# Fitting a nanobody to MT3158

The starting design is a nanobody (VHH) with no reliably predicted way of sitting on its target, MT3158, an uncharacterized protein from Mycobacterium tuberculosis. All structures and all changes in binding described here are computed, and none has been checked by experiment.

Target sequence: MVRETRVRVARVYEDIDPDDGQRVLVDRIWPHGIRKDDQRVGIWCKDVAPSKELREWYHHQPERFDEFASRYQEELHDSAALAELRKLTGRSVVTPVTATRHVARSHAAVLAQLLNGR

Starting nanobody: EVQLVESGGRLVRTGGSLRLSCAASGFTFSNVTMGWFRQAPGKEREVVAAITVLGETTTHASFVKGRFTISRDNAKNTVYLQMNSLKPEDTAVYYCAAANGLSSSRLEDYDYWGQGTQVTVSS

Modelled complex:
């Protein structure tokens, strides 16, 4: 297996970058204002998203990010959705996308680190 | 508007073959998992086969025993079910469905459903 060269994340509302490869929406809830055929979404992998409880606990409080990342990784232990997403990385560059405004401190950023082996 | 339209169901004799088609619109077909399900009178709806965005078949239920093959044509937004060596117990309404996620074999994972097409296999 050959890993692609770098971690990418993007906000779903941003224009597609040619270097994104396969964009994967990693939110549980479909983004507001996005049609089901919008190309910016790519594959919707909602089952990899954090639990409702963890998302609500985090509530985008940046001081909680390290604990959020740790708890989210624990939720992903033995995740079938994550395993399938890893298979996709074996065939192309993958860019997790999210509707979240604070992408660098989001679950999408945690996923990108996991997919590249950190 | 998401639409899934099945076609190809009809009356066939035992041992015959039939190909079902499902035309999809209103979403990006290449980004979803597609599945075929069936429901016989008085029975619960059950998975027949699914095909992922990568083209992997993730389920062939034991009752089909290699007789049915799922495939997809992303250029035509269509998923197919090739049904061979048909038996009377294959008589059912067959449904096309689309799932969010990379891999889905459970009924509850499918968000969009067609109206169904009747397959009847005579003795």
């Amino acid at each position: 297996m050959v890993r692609e060269t770098r971690v990418r994340v993007a906000r779903v509302y941003e224009d597609i970058d040619p270097d994104d490869g396969q964009r994967v929406l990693v939110d549980r809830i479909w983004p507001h204002g996005i049609r089901k055929d919008d190309q910016r979404v790519g594959i919707w992998c909602k089952d990899v998203a954090p639990s409702k409880e963890l998302r609500e606990w985090y509530h985008h409080q940046p001081e909680r990010f390290d604990e959020f990342a740790s708890r989210y990784q624990e939720e992903l232990h033995d995740s079938a959705a994550l395993a399938e997403l890893r298979k996709l990385t074996g065939r192309s560059v993958v860019t997790p996308v999210t509707a979240t405004r604070h992408v660098a401190r989001s679950h999408a950023a945690v996923l990108a680190q996991l997919l590249n082996g950190r | 508007e998401v639409q899934l339209v099945e076609s190809g169901g009809r009356l066939v004799r035992t041992g015959g073959s039939l190909r079902l088609s499902c035309a999809a619109s209103g979403f990006t077909f290449s980004n979803v998992t597609m599945g075929w399900f069936r429901q016989a009178p008085g029975k619960e709806r059950e998975v027949v086969a699914a095909i992922t965005v990568l083209g992997e078949t993730t389920t062939h239920a034991s009752f089909v025993k290699g007789r049915f093959t799922i495939s997809r044509d992303n250029a035509k937004n269509t998923v197919y079910l090739q049904m061979n060596s048909l038996k009377p117990e294959d008589t059912a309404v067959y449904y096309c469905a689309a799932a969010n996620g990379l891999s889905s074999s459970r009924l509850e994972d499918y968000d969009y459903w067609g109206q169904g097409t009747q397959v009847t296999v005579s003795s």

Residues are numbered sequentially along each chain, not by an antibody scheme. Every mutation is in the binder, whose recognition loops are CDR1, CDR2 and CDR3.

## CDR3 position 100 and the surrounding loops

What happens when E56T in CDR2 is combined with N100I in CDR3? The result is a predicted loss, and the starting design stays. The pair removes a negative charge and replaces a polar amide with a branched hydrocarbon. Neither design docks convincingly, so contacts cannot explain the difference.

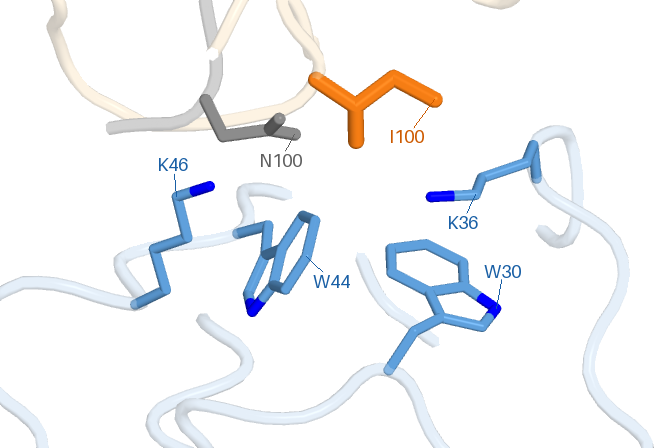
N100I is shown with the old side chain in gray, the new one in orange, and target W30, K36, W44 and K46 in blue. Only one of the repeated predictions is pictured each time, with dashes for its possible hydrogen bonds; a bond that most other predictions lack is treated as absent in the text.

How does F27E in CDR1 fare together with N100T? This trial also gives a predicted loss against the start, again without a dependable pose. An aromatic residue at position 27 often supports the CDR1 fold, so glutamate might unsettle the loop, but the two effects cannot be separated.

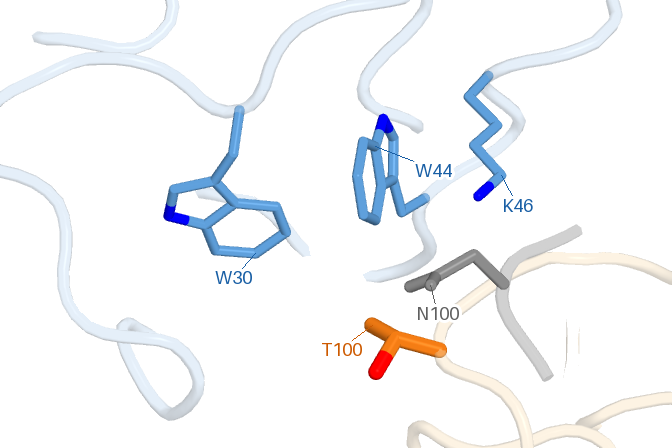
N100T is shown with target W30, W44 and K46.

What about aromatic replacements at both positions, F27W and N100Y? They bring a predicted loss, leaving the start as the best design so far. Large rings offer more surface to bury, but the binder's placement remains too uncertain to suggest a cause.

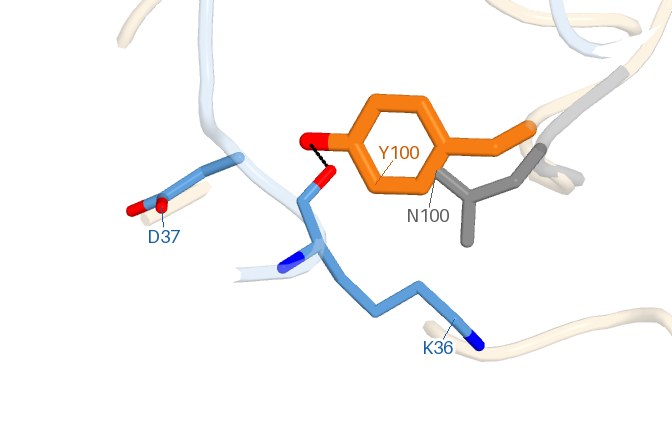
N100Y is shown with target K36 and D37, with the old binder laid onto the new pose.

What do N100K and L102I, both in CDR3, do together? They give a slight predicted gain, and both are carried forward. The binder now has a pose that can be interpreted. Its K100 lies against target W30 and W44 and hydrogen-bonds to the backbone of target G42. Lysine suits such a spot because its hydrocarbon stem can rest on aromatic rings while its amine reaches a carbonyl.

Binder I102 nestles among target I43, C45, E84 and L88, a largely nonpolar patch. Both new residues also form main-chain hydrogen bonds with the backbone of target W44. Either mutation, or both, could account for the gain.

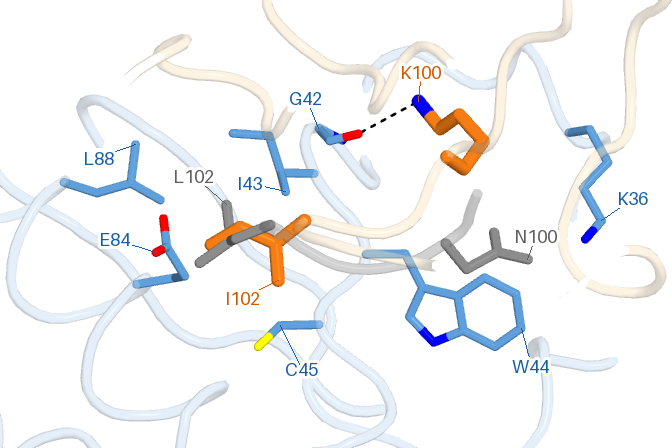
L102I and N100K are shown with target K36, G42, I43, W44, C45, E84 and L88.

## CDR2, CDR3 and the target's charged residues

What follows from E56F in CDR2 and G101I in CDR3? Predicted binding is about unchanged, so neither is kept. Binder E56 has a salt bridge to target R91, whereas F56 only rests against that arginine. Binder G101 just grazes target W44, whereas I101 lies against both W44 and K46.

Elsewhere, binder T28 gains a hydrogen bond to target Q39, and binder K100 trades packing against target W44 for K36 and V41. The added contacts may offset the lost ones, or none may matter much.

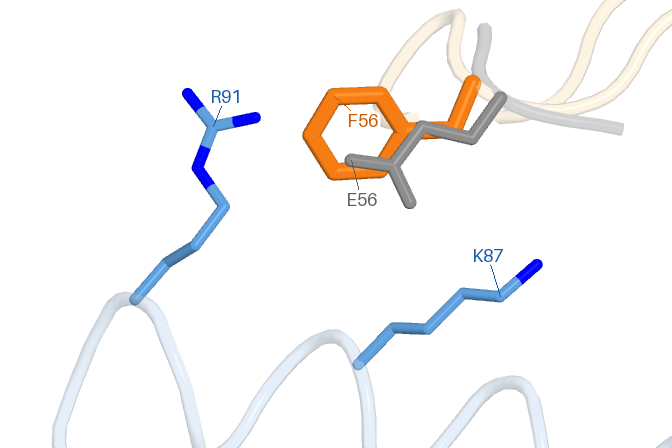
E56F is shown with target K87 and R91.

How does CDR2 respond to T52K and E56W? A predicted loss follows, and the pair is dropped. In the best design so far, binder T52 touches target E84 and binder E56 pairs with target R91. The mutant has no trustworthy pose. Although lysine could in principle pair with E84, the mutations make the loop bulkier and more positive near target K87 and R91, which may work against it.

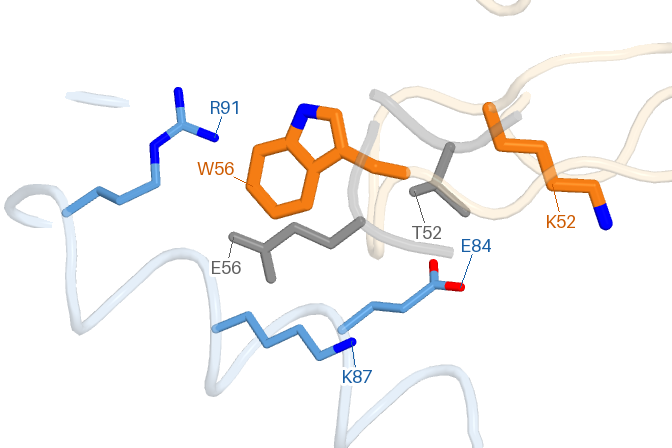
E56W and T52K are shown with target E84, K87 and R91.

What is the effect of D109E, which lengthens a CDR3 acid by one carbon? There is no clear predicted change, and D109 stays. The aspartate forms a salt bridge with target K46, while the glutamate sits near the like charge of target D47. Binder L54 also loses contact with target K87 and R91, and binder K100 loses its main-chain bond to target W44. These changes look unfavorable, so the contacts do not explain the even outcome.

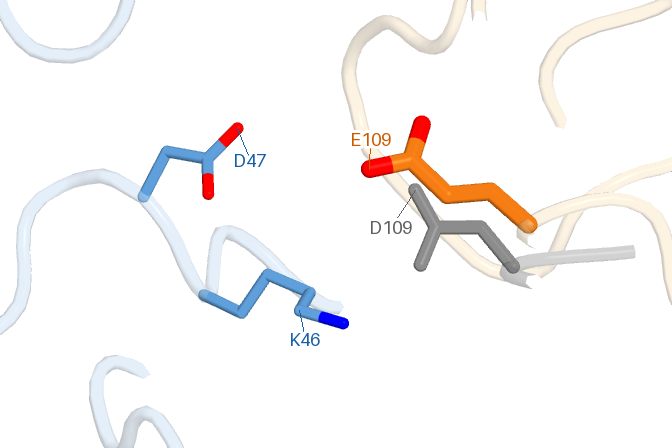
D109E is shown with target K46 and D47.

What happens when G101F and D111Y put two more rings into CDR3? The trial ends in a predicted loss and is set aside. Beforehand, binder G101 lightly brushes target W44 and binder D111 forms a salt bridge with target K36. Afterward, the binder cannot be placed with confidence. A rigid ring may crowd position 101, or removing the acid at 111 may be costly.

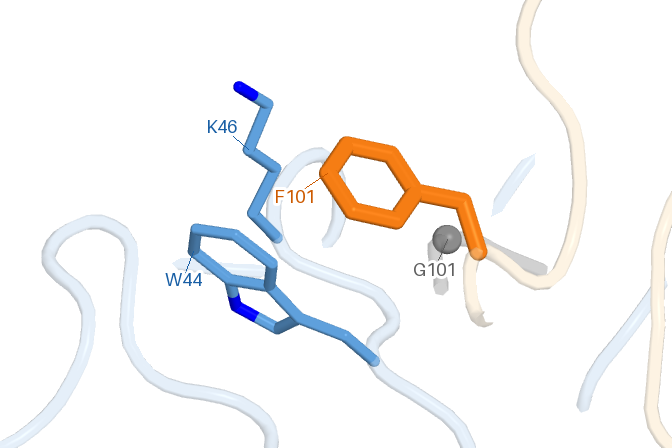
G101F is shown with target W44 and K46.

## CDR3 along the target's W44 loop

How do K100Y and I102L affect the design? They produce a predicted loss, so K100 and I102 remain. The mutant lacks the well-defined pose in which binder K100 meets target W30, G42 and W44 and binder I102 fills the patch around target I43 and L88. Tyrosine has neither lysine's flexibility nor its charge, and leucine branches differently from isoleucine. Either difference could matter.

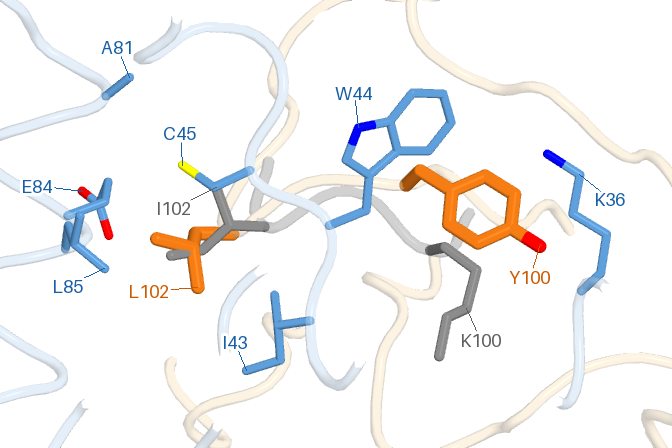
I102L and K100Y are shown with target K36, I43, W44, C45, A81, E84 and L85.

What comes of two CDR3 leucines, G101L and R106L? The pair yields a predicted gain and joins the best design so far. Where glycine hardly reaches target W44, binder L101 lies against both W44 and K46, whose ring and long stem suit a nonpolar partner. Binder K100 shifts its packing from target W44 to V41, and the salt bridge from binder E56 to target R91 disappears.

Position 106 makes no lasting target contact as either residue. L101 therefore offers the more visible explanation, but G101I reaches the same partners without a gain when paired with E56F, and an indirect effect of R106L remains possible.

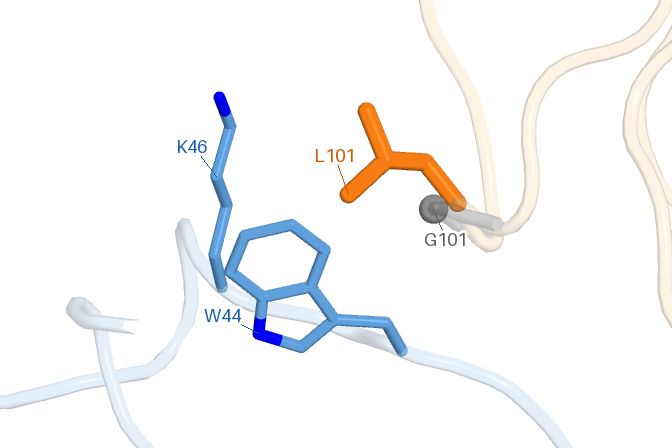
G101L is shown with target W44 and K46.

What does T52S in CDR2 do alongside K100R? Predicted binding stays about level, and neither is adopted. Serine gives up threonine's faint contact with target E84. Binder R100 keeps lysine's hydrogen bonds to the target backbone at K36, G42 and W44 and adds D38, but loses the packing against W30 and V41.

The bridge from binder E56 to target R91 returns, while binder T57 loses its hydrogen bond to target K87 and binder I102 parts from target L88. These exchanges may roughly cancel.

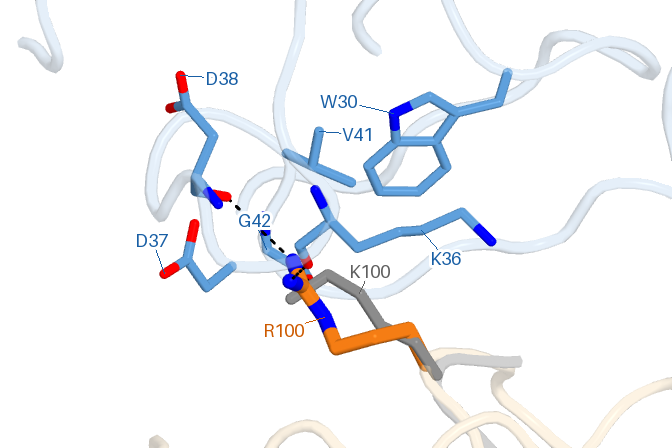
K100R is shown with target W30, K36, D37, D38, V41 and G42.

And what does K100R do alone? It brings neither a predicted gain nor a loss, so lysine stays. This time arginine keeps the packing against target W30 and V41 while adding the bond to the D38 backbone. Binder T28 also bonds to target Q39, and binder E56 pairs with target R91. The site appears to accept either long, positive side chain, and extra contacts need not improve the prediction.

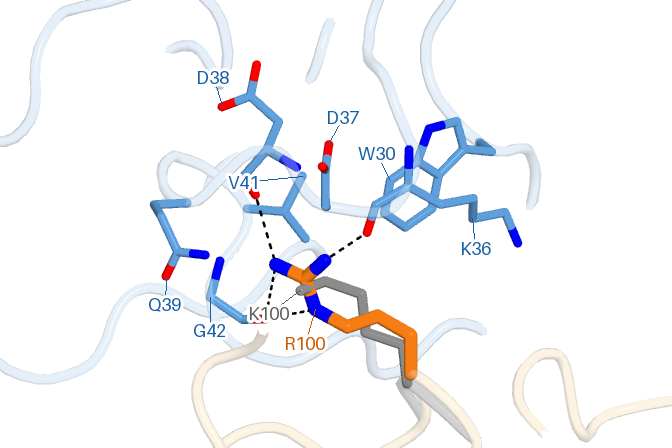
K100R is shown with target W30, K36, D37, D38, Q39, V41 and G42.

What if K100R is paired with I102L? The outcome is a slight predicted loss, and the pair is not kept. Like isoleucine, binder L102 touches target I43, C45, E84 and L85, but it misses L88. Binder R100 again reaches the target's D38 backbone, but leans on K36 instead of W30 and V41. Hydrogen bonds from binder N31 and T57 to target Q22 and K87, respectively, vanish, although binder E56 regains target R91.

Because K100R alone is neutral, I102L is the likely cause, at least alongside arginine. Isoleucine's shape may seat the loop better. The missing L88 contact is an incomplete explanation, since the T52S and K100R trial loses it too without a predicted cost.

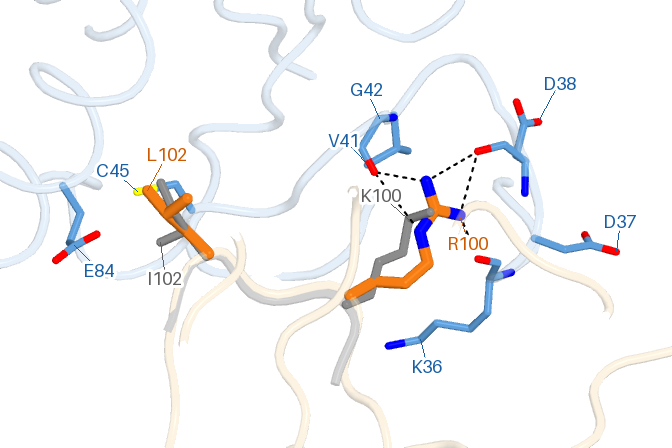
K100R and I102L are shown with target K36, D37, D38, V41, G42, C45 and E84.

## The edge of CDR2

What results from T58N, a swap between small polar residues in CDR2? It gives a predicted gain and is carried forward. Neither residue holds a steady contact with the target, so the effect is presumably indirect.

Nearby, binder L54 gains packing against target E84 and a backbone hydrogen bond to target R91. Binder E56 forms a salt bridge with target K87, which loses its hydrogen bond to binder T57. Binder K100 also gives up its main-chain bond to target W44. Asparagine, which is unbranched at its beta carbon, may let CDR2 settle better against the target helix.

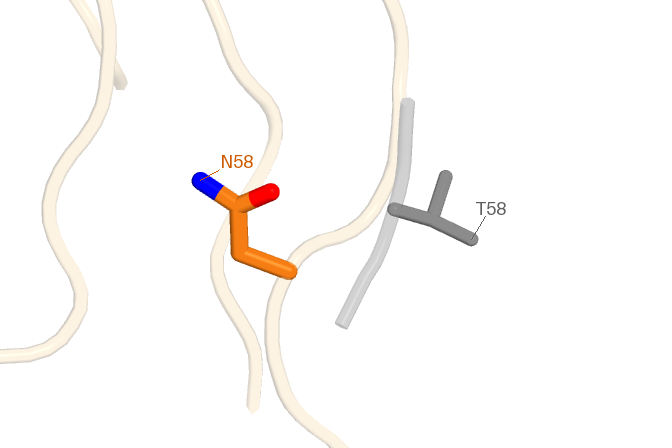
T58N is shown with no target residue close enough to be drawn.

## The whole interface

The best design overall carries T58N, N100K, G101L, L102I and R106L. It shows a large predicted gain over the start, and its modelled interface is moderately confident.

Final nanobody: EVQLVESGGRLVRTGGSLRLSCAASGFTFSNVTMGWFRQAPGKEREVVAAITVLGETNTHASFVKGRFTISRDNAKNTVYLQMNSLKPEDTAVYYCAAAKLISSSLLEDYDYWGQGTQVTVSS

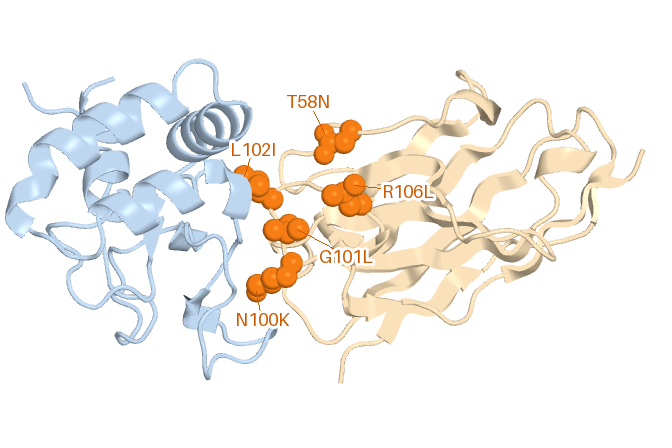
The final complex is shown with the target in pale blue, the binder in pale orange, and side chains that differ from the start as orange spheres.

The predictions favor a CDR3 that runs along the target's G42 to K46 stretch. Binder position 100 suits lysine or arginine, which can lie against target W30 and V41 and bond to the G42 backbone. Leucine at 101 covers target W44 and K46, though its benefit is seen only together with R106L. Isoleucine at 102 fills the patch of target I43, C45, E84 and L88 while its backbone pairs with W44. Binder N31 and V53 add packing at target I43.

Along the target helix, binder L54 supplies nonpolar contact and binder S103 hydrogen-bonds to target E84, with asparagine favored at binder position 58 despite having no steady contact. The binder's acids E56, D109 and D111 meet target K87, K46 and K36, respectively, although no trial shows any one bridge to be essential.

The predictions disfavor leucine in place of isoleucine at 102, slightly. They also disfavor designs with isoleucine, threonine or tyrosine at 100, bulky replacements at both 52 and 56, or rings at both 101 and 111. Each of these warnings comes from paired mutations and applies most firmly to the combinations tried.